Minibinder design against a VOC domain-containing protein

Target, a VOC domain-containing protein: MIEIATTVLTVEDVDRAGDFWRAALGYVNRRAPTDDWVILDPAAGKGAAPSIALSRTGYPQHYPPRLHLDIYADDQAAEIERLRGLGARDVAWDGYPPDADFVVMEDTEGNRFCVVDAPDWFEPGGRERRT

Starting binder, 93 residues: GDDDSFAAIIMRQYRDRYIDRLMRELGINYYVAELLYDIRYNLFWKGDEAAAAEYIRQVLAELPNYSEEQQAGILANVAETIEQYVERQRRRQ

Predicted starting complex, target first:
């Protein structure tokens, strides 16, 4: 058995990206960050969600990416507005279907991701912790 | 180009979610859900009305396999797709 434990994002500024992703996901530093590295873990009570790590790079973003993140939202409109307030930007993209269930955004570093209107079976932060 | 490759990544995931939603909401199999998506794809991204009409014909051929309630849902999806396409074409004019 294997699991995806950590997704590593390359970023220009670890502190700036860390501020964004900690607030966006409700994550915390595993350890004190350095100028070029930090691991963000789900906060206590968020279950077994995977970690995100941020690695500083001097290289510019290259598109198209070989990896893409879909982030599910239980209230998509509210989460998009919240993410904008944290510094996310909408991507000017003309590929949307008329009833798209997703919005393409960038983090503070120019990393694109989708905010998806979560399907009914989705449990935010993993399952609620009680069976 | 590069935009086409990014669009392909996004649209493949959207396609999977769209098909899965139709199967759950309409109680239809993967084949019919895929036909419904193919109507949308040919209208909105290919601009190929003849191909979309052929997929509509194939959907109609599958209707007898479903209950009246399921048939109504399938046909409502086709109608909604056509309405959205016609509205988008009007806006471009």
């Amino acid at each position: 058995m294997i699991e995806i434990a950590t997704t590593v994002l390359t970023v220009e500024d670890v502190d700036r990206a860390g501020d964004f992703w900690r607030a966006a996901l409700g994550y915390v530093n595993r350890r004190a960050p350095t100028d070029d590295w930090v691991i963000l873990d789900p906060a206590a009570g968020k279950g077994a969600a995977p970690s995100i790590a941020l690695s500083r790079t001097g290289y510019p973003q290259h598109y198209p990416p070989r990896l893409h993140l879909d982030i599910y939202a239980d209230d998509q409109a509210a989460e998009i507005e919240r993410l904008r307030g944290l510094g996310a930007r909408d991507v000017a993209w003309d590929g949307y279907p008329p009833d798209a269930d997703f919005v393409v955004m960038e983090d503070t570093e120019g990393n694109r991701f989708c905010v998806v209107d979560a399907p009914d079976w989705f449990e935010p932060g993993g399952r609620e912790r009680r069976t | 180009g590069d935009d086409d490759s990014f669009a392909a990544i996004i649209m493949r995931q959207y396609r999977d979610r769209y098909i899965d939603r139709l199967m759950r909401e309409l109680g239809i199999n993967y084949y019919v859900a895929e036909l419904l998506y193919d109507i949308r794809y040919n209208l909105f991204w290919k601009g190929d009305e003849a191909a979309a009409a052929e997929y509509i014909r194939q959907v109609l051929a599958e209707l007898p396999n479903y209950s009246e309630e399921q048939q109504a849902g399938i046909l409502a999806n086709v109608a909604e797709t056509i309405e959205q396409y016609v509205e988008r074409q009007r806006r471009r004019q």

The site combines target strands, which carry D70, F102, V104, R112, C114 and V116, with loops that carry Y63 to P65, H68, W93 and G95 to D101. Binder helix 1 lies across both, while helices 2 and 4 meet the target loop around P98. All structures and binding outcomes here are computed by a model, and none is measured. Each trial makes one or more swaps in the binder's parent sequence, meaning the best design so far, and is compared with it.

Trial 1. For R17Q + R40M, the predicted binding outcome against the parent sequence is a large loss. Binder R17, on helix 1, forms salt bridges with target D70 and D101 and touches V116, while binder R40, on helix 2, pairs with target D99. The variant cannot be placed on the target reliably. Removing positive charge opposite these aspartates is the likely cause, though the trial does not separate the swaps. Neither is kept.

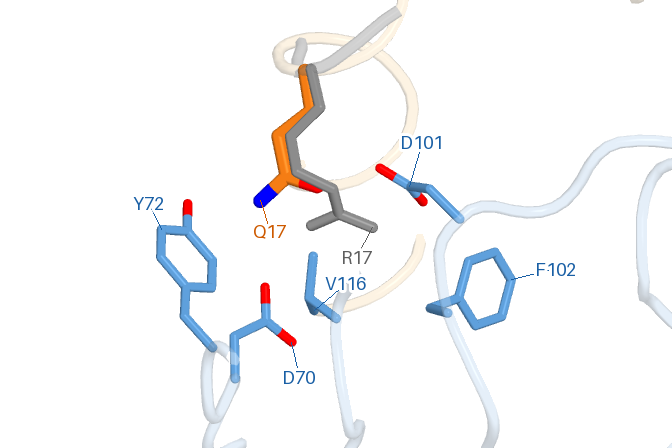
R17Q near target D70, D101 and V116, with the variant overlaid on the parent's pose, the old side chain gray, the new one orange and target residues blue. Only one of the repeated predictions is pictured each time, with dashes for its possible hydrogen bonds; the text counts only contacts that most of the models share.

Trial 2. If Y14R + R40N is introduced, the model's verdict is impaired binding. Binder Y14, on helix 1, rests against target P97, D101 and F102. Arginine keeps P97 and F102 but exchanges the D101 contact for a salt bridge with D99, while binder N40 offers D99 only a hydrogen bond. The new charge pair apparently does not repay the loss of the ring and the old salt bridge. The parent sequence stands.

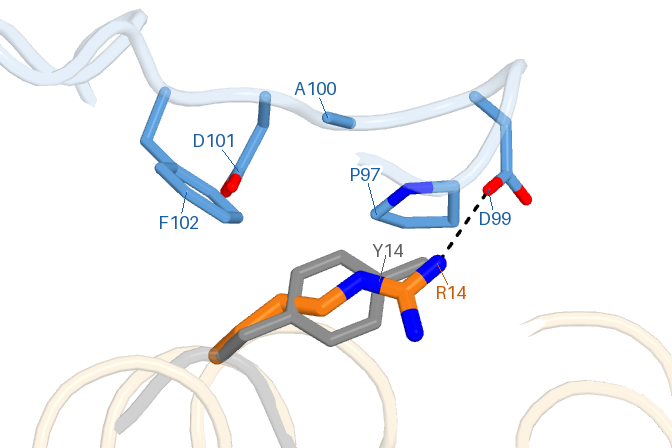
Y14R beside target P97, D99, D101 and F102.

Trial 3. I10Y + Q13S: predicted binding improves over the parent sequence. Both sit on helix 1. Binder I10 contacts target H68, W93, F102 and C114, and tyrosine keeps these, reaches V104 and hydrogen-bonds to R112. Binder Q13 only grazes target D70, whereas serine hydrogen-bonds to it. Fuller coverage of a largely nonpolar patch and a better placed polar group could both contribute. The pair is carried forward.

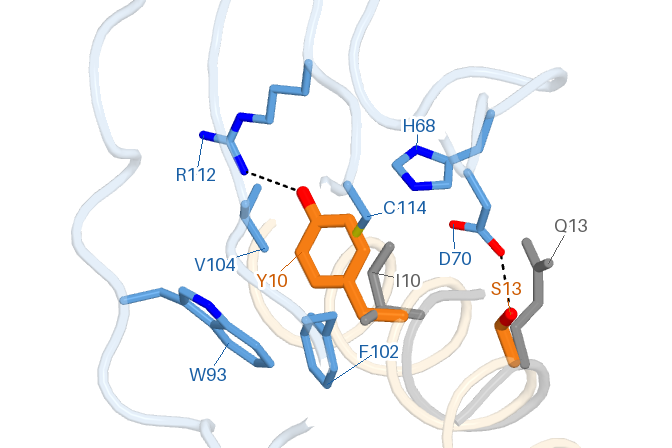
I10Y + Q13S among target H68, D70, W93, F102, V104, R112 and C114.

Trial 4. The F6E + E25N variant's computed affinity is higher than the parent sequence's. Binder F6, early in helix 1, lies against target Y63, P64, P65 and R112. Glutamate still touches P64 and R112 and adds a salt bridge to R112, which loses its hydrogen bond with binder Y10. Binder R21 also gains a salt bridge to target D101. Position 25 has no lasting target contact either way, so charge pairing is the more visible explanation, but E25N may contribute. Both swaps are kept.

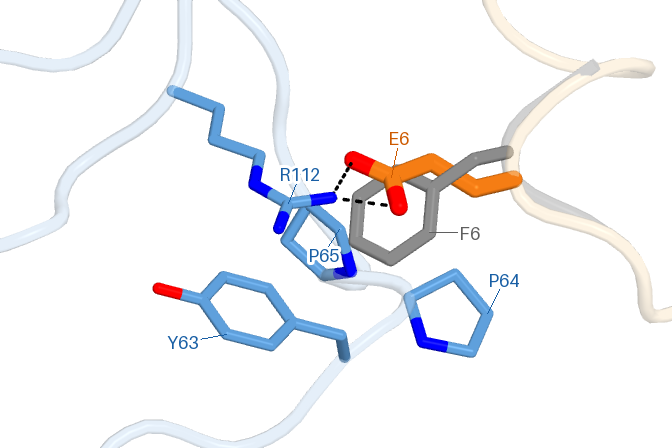
F6E next to target Y63, P64, P65 and R112.

Trial 5. Binding after Y10I is predicted to be weaker. The restored isoleucine still meets target H68, W93, F102 and C114 but falls short of V104, and binder E6 loses touch with target P64. This isolates a benefit from tyrosine, probably because its longer, flat side chain fills the patch better. Y10 stays.

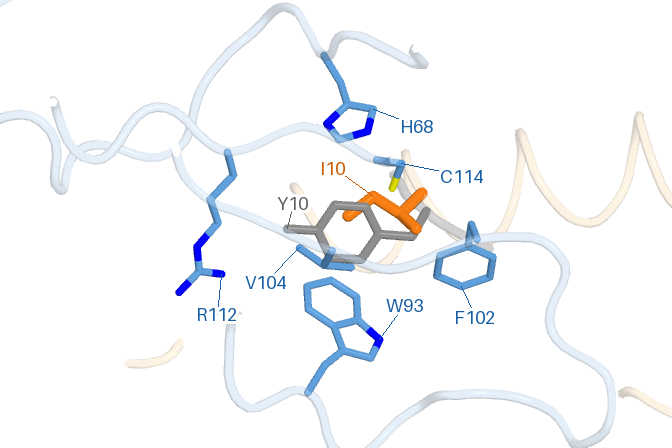
Y10I facing target H68, W93, F102, V104 and C114.

Trial 6. The swap here is W45M, and modelled binding holds about level. Binder W45, on helix 2, leans on target P97, and methionine touches both P97 and G95. A flexible nonpolar chain seems to serve as well as the large ring against this loop. With no clear gain, the parent sequence is unchanged.

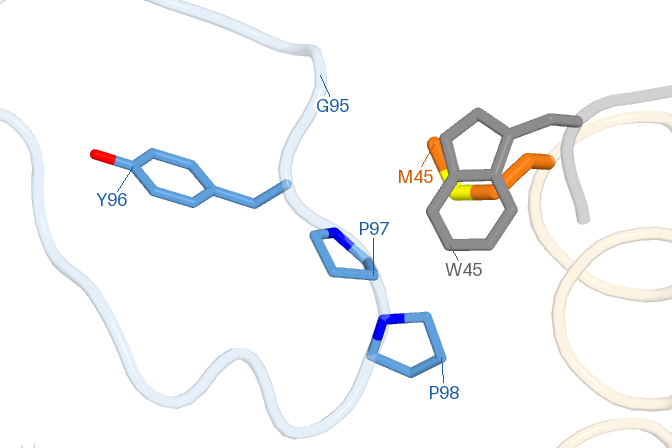
W45M at the target loop from G95 to P98.

Trial 7. For A7V + F44I, the computed outcome against the parent sequence is a loss. Binder position 7, on helix 1, still touches target W93, and position 44, on helix 2, still touches P98, but binder M11 loses its contact with W93. Valine may crowd that spot, and both new residues are beta-branched, which helices tend to disfavor. The contacts do not single out either swap, and both are dropped.

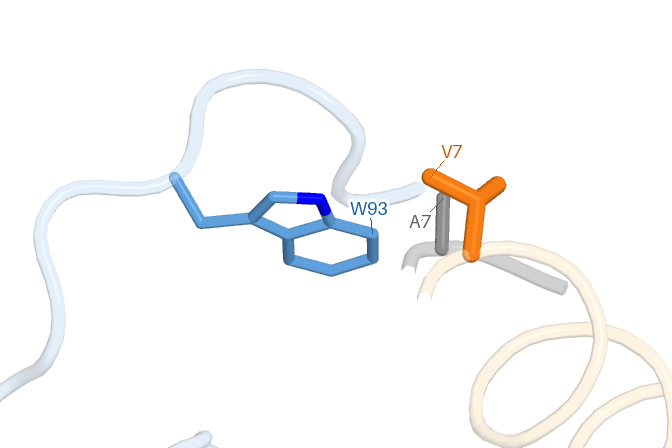
A7V beside target W93.

Trial 8. With Y10R + D20E, the predicted verdict is impairment. Arginine at binder position 10 keeps target W93, F102 and V104, loses H68 and C114, and brings positive charge close to target R112. On the same helix, E20 only brushes target T131, which D20 rests against. Repulsion and poorer coverage at position 10 offer a plausible reason, although D20E is not tested alone. Neither swap is kept.

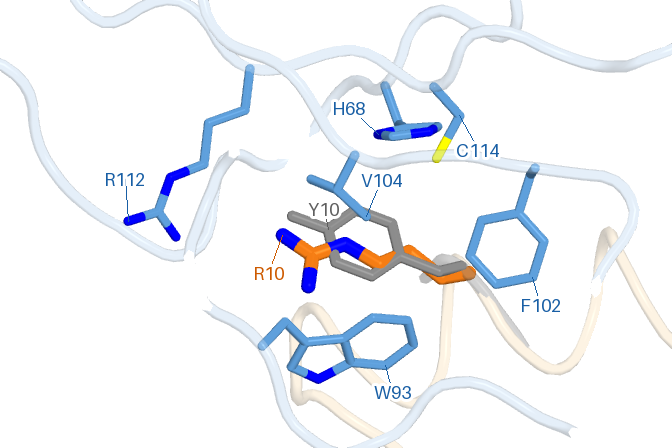
Y10R near target H68, W93, F102, V104, R112 and C114.

Trial 9. R17Q: modelled binding deteriorates sharply versus the parent sequence. As in trial 1, no dependable bound arrangement emerges, and this time binder R40 is intact. Glutamine is shorter and neutral, so it cannot reproduce the salt bridges from binder R17 to target D70 and D101, which appear to anchor helix 1. R17 is retained.

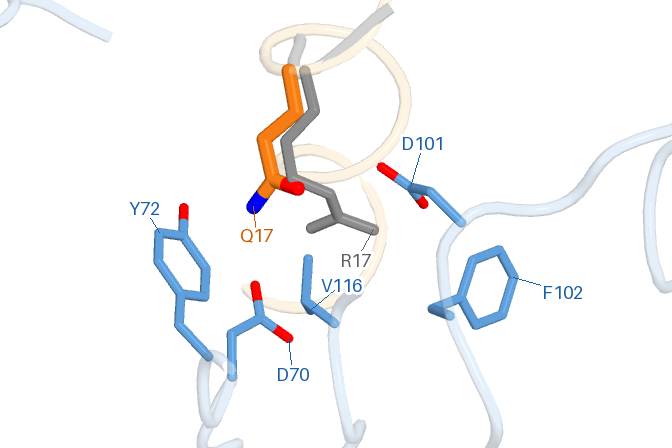
R17Q overlaid on the parent's pose, near target D70, Y72, D101, F102 and V116.

Trial 10. The Y10I + Q84E variant's affinity is expected to be lower than the parent sequence's. Isoleucine again misses target V104, and binder A7 and M11 both lose target W93. Binder position 84, on helix 4, touches target P98 as either glutamine or glutamate. Y10I is already unfavorable alone, so this says little about Q84E except that it brings no rescue. Both are discarded.

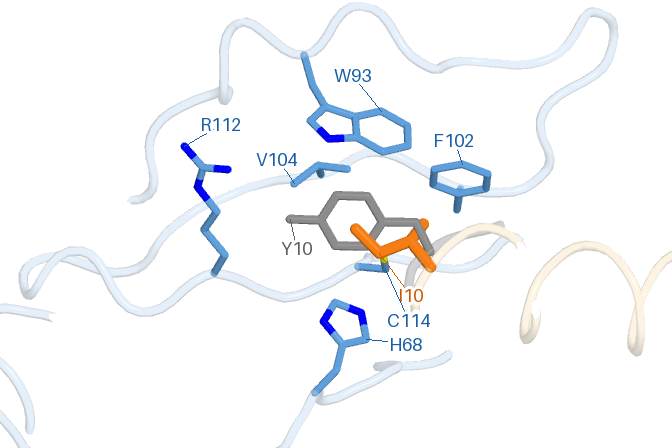
Y10I against target H68, W93, F102, V104 and C114.

Trial 11. Binding after W45Q is computed to be stronger. Binder position 45 gives up its nonpolar contact with target P97 and hydrogen-bonds to the backbone of G95 instead. Tryptophan makes such a bond in the starting design, but not in the current parent sequence. Since methionine brings no gain, a well placed polar group seems more useful here than nonpolar bulk. W45Q is carried forward.

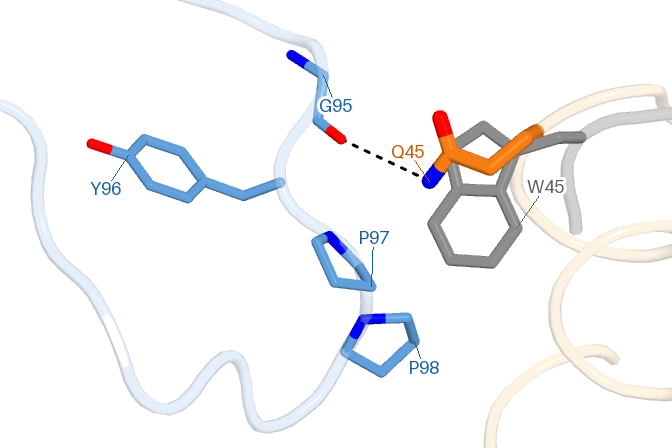
W45Q alongside target G95, Y96, P97 and P98.

Trial 12. This trial makes A7M + R17F, and predicted binding worsens greatly. The model finds no trustworthy placement for the variant, so its contacts are unknown. Phenylalanine cannot pair with target D70 and D101, and methionine adds bulk where binder A7 meets target W93. Given trial 9, losing the arginine could be explanation enough, and the effect of A7M remains open. The parent sequence stands.

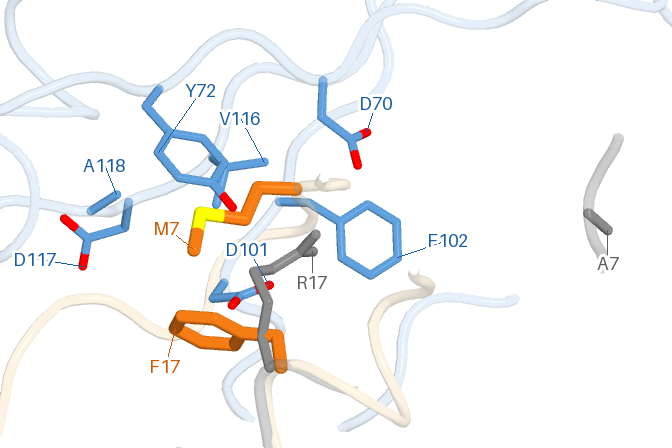
R17F + A7M overlaid on the parent's pose, with target D70, Y72, D101, F102 and V116 drawn.

Trial 13. For Y10L + R17K, the modelled outcome against the parent sequence is a large loss. Leucine holds target W93 and V104 but loses H68, F102 and C114. Lysine keeps the salt bridge to target D101 but loses D70 and V116, and binder R21 also parts from D101. Arginine's broad charged end may span the aspartates in a way lysine cannot, though the thinner contact at position 10 could matter as much. Neither swap is adopted.

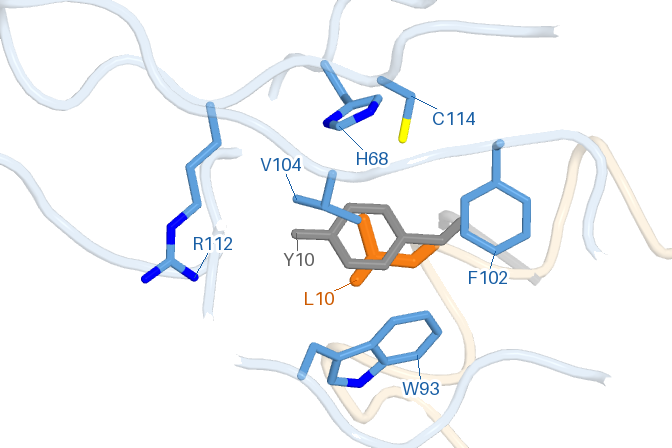
Y10L among target H68, W93, F102, V104 and C114.

Trial 14. If Y14A + R24S is introduced, the model's verdict is severe impairment. Alanine retains target F102 but loses P97 and D101, and binder position 24, late in helix 1, loses a marginal contact with target T131. The binder shifts on the target, with Q84 losing a hydrogen bond to target D99 and R17 coming near the like charge of target R130. The space left by the tyrosine ring is the likelier cause. Both swaps are dropped.

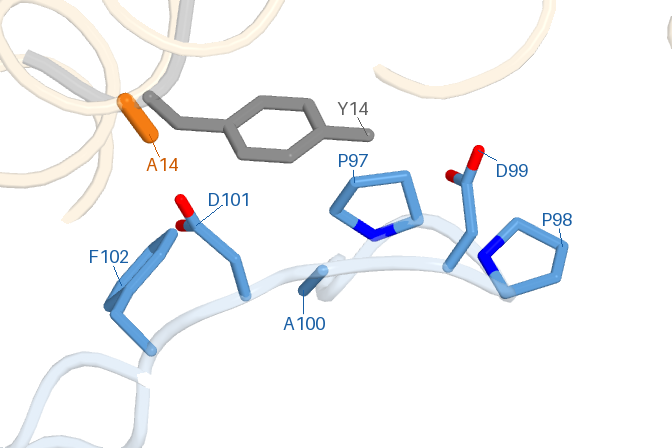
Y14A opposite target P97, D101 and F102.

Trial 15. M11I + R21Y: predicted binding falls far below that of the parent sequence. Binder M11, on helix 1, fits against target W93, P97 and F102, while the shorter, branched isoleucine only skims G95 and P97. Tyrosine at binder position 21 forfeits the salt bridge to target D101. Binder R88, on helix 4, also loses the target's Y96 backbone and P98. Either swap could be responsible, and neither is kept.

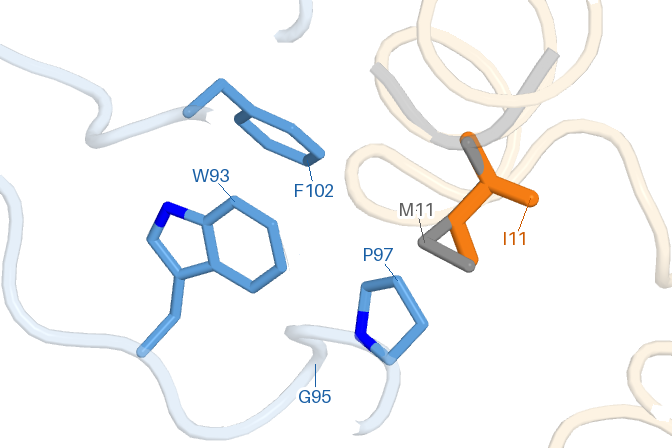
M11I near target W93, G95, P97 and F102.

Trial 16. The D38N variant's computed affinity is about the same as the parent sequence's. Binder position 38, on helix 2, makes no consistent contact with the target before or after, which probably explains why removing its charge matters little. The swap is not carried forward.

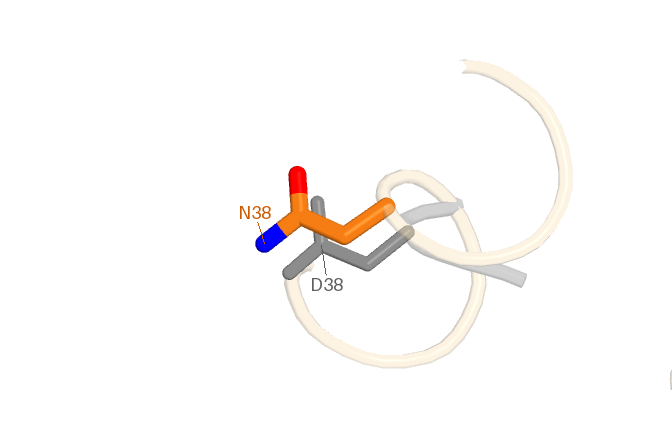
D38N, with no target residue close enough to be drawn.

Trial 17. Binding after Y14L is predicted to be much weaker. Leucine keeps target D101 and F102 and adds A100, but loses P97. Binder R40 also loses its hydrogen bond to the target's P98 backbone, and binder I9 leaves target H68. Nonpolar character alone seems insufficient, and tyrosine's length and flat ring may be what seats this loop. Y14 stays.

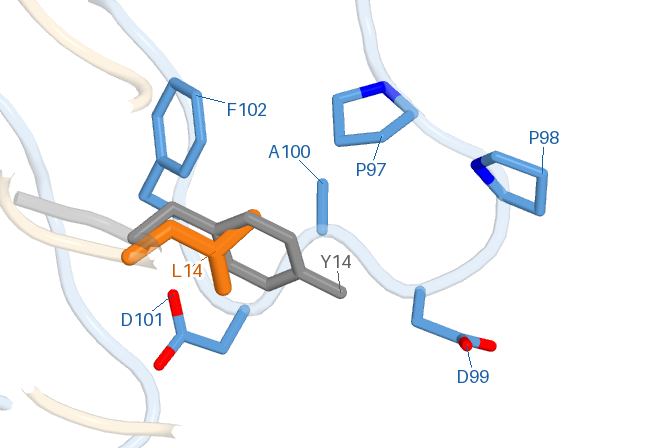
Y14L beside target P97, A100, D101 and F102.

The best design overall comes from trial 11 and carries F6E + I10Y + Q13S + E25N + W45Q. It is predicted to bind far better than the starting binder, and its interface is modelled with confidence.

Final binder: GDDDSEAAIYMRSYRDRYIDRLMRNLGINYYVAELLYDIRYNLFQKGDEAAAAEYIRQVLAELPNYSEEQQAGILANVAETIEQYVERQRRRQ

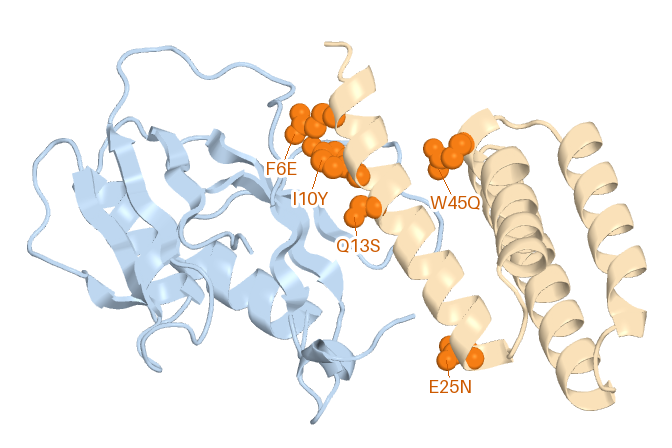
The whole final complex, with the target pale blue, the binder pale orange and side chains that differ from the start as orange spheres.

The predictions favor a binder whose helix 1 carries the interface. The clearest preferences, each backed by a single swap, are arginine at position 17 for target D70 and D101, tyrosine at 14 against target P97 and F102, and tyrosine at 10 across target H68, W93, F102, V104 and C114. On helix 2, they favor glutamine at 45, hydrogen-bonded to the target's G95 backbone.

Support for other binder residues comes only from combined swaps: acidic E6 opposite target R112, small polar S13 at D70, long nonpolar M11 between W93 and P97, and basic R21 at D101. Binder R40, F44, Q84 and R88 hold the target loop around P98, though none is tested alone.

The predictions argue against neutralizing position 17, putting smaller aliphatic side chains at 10 or 14 and, less certainly, bringing positive charge near target R112.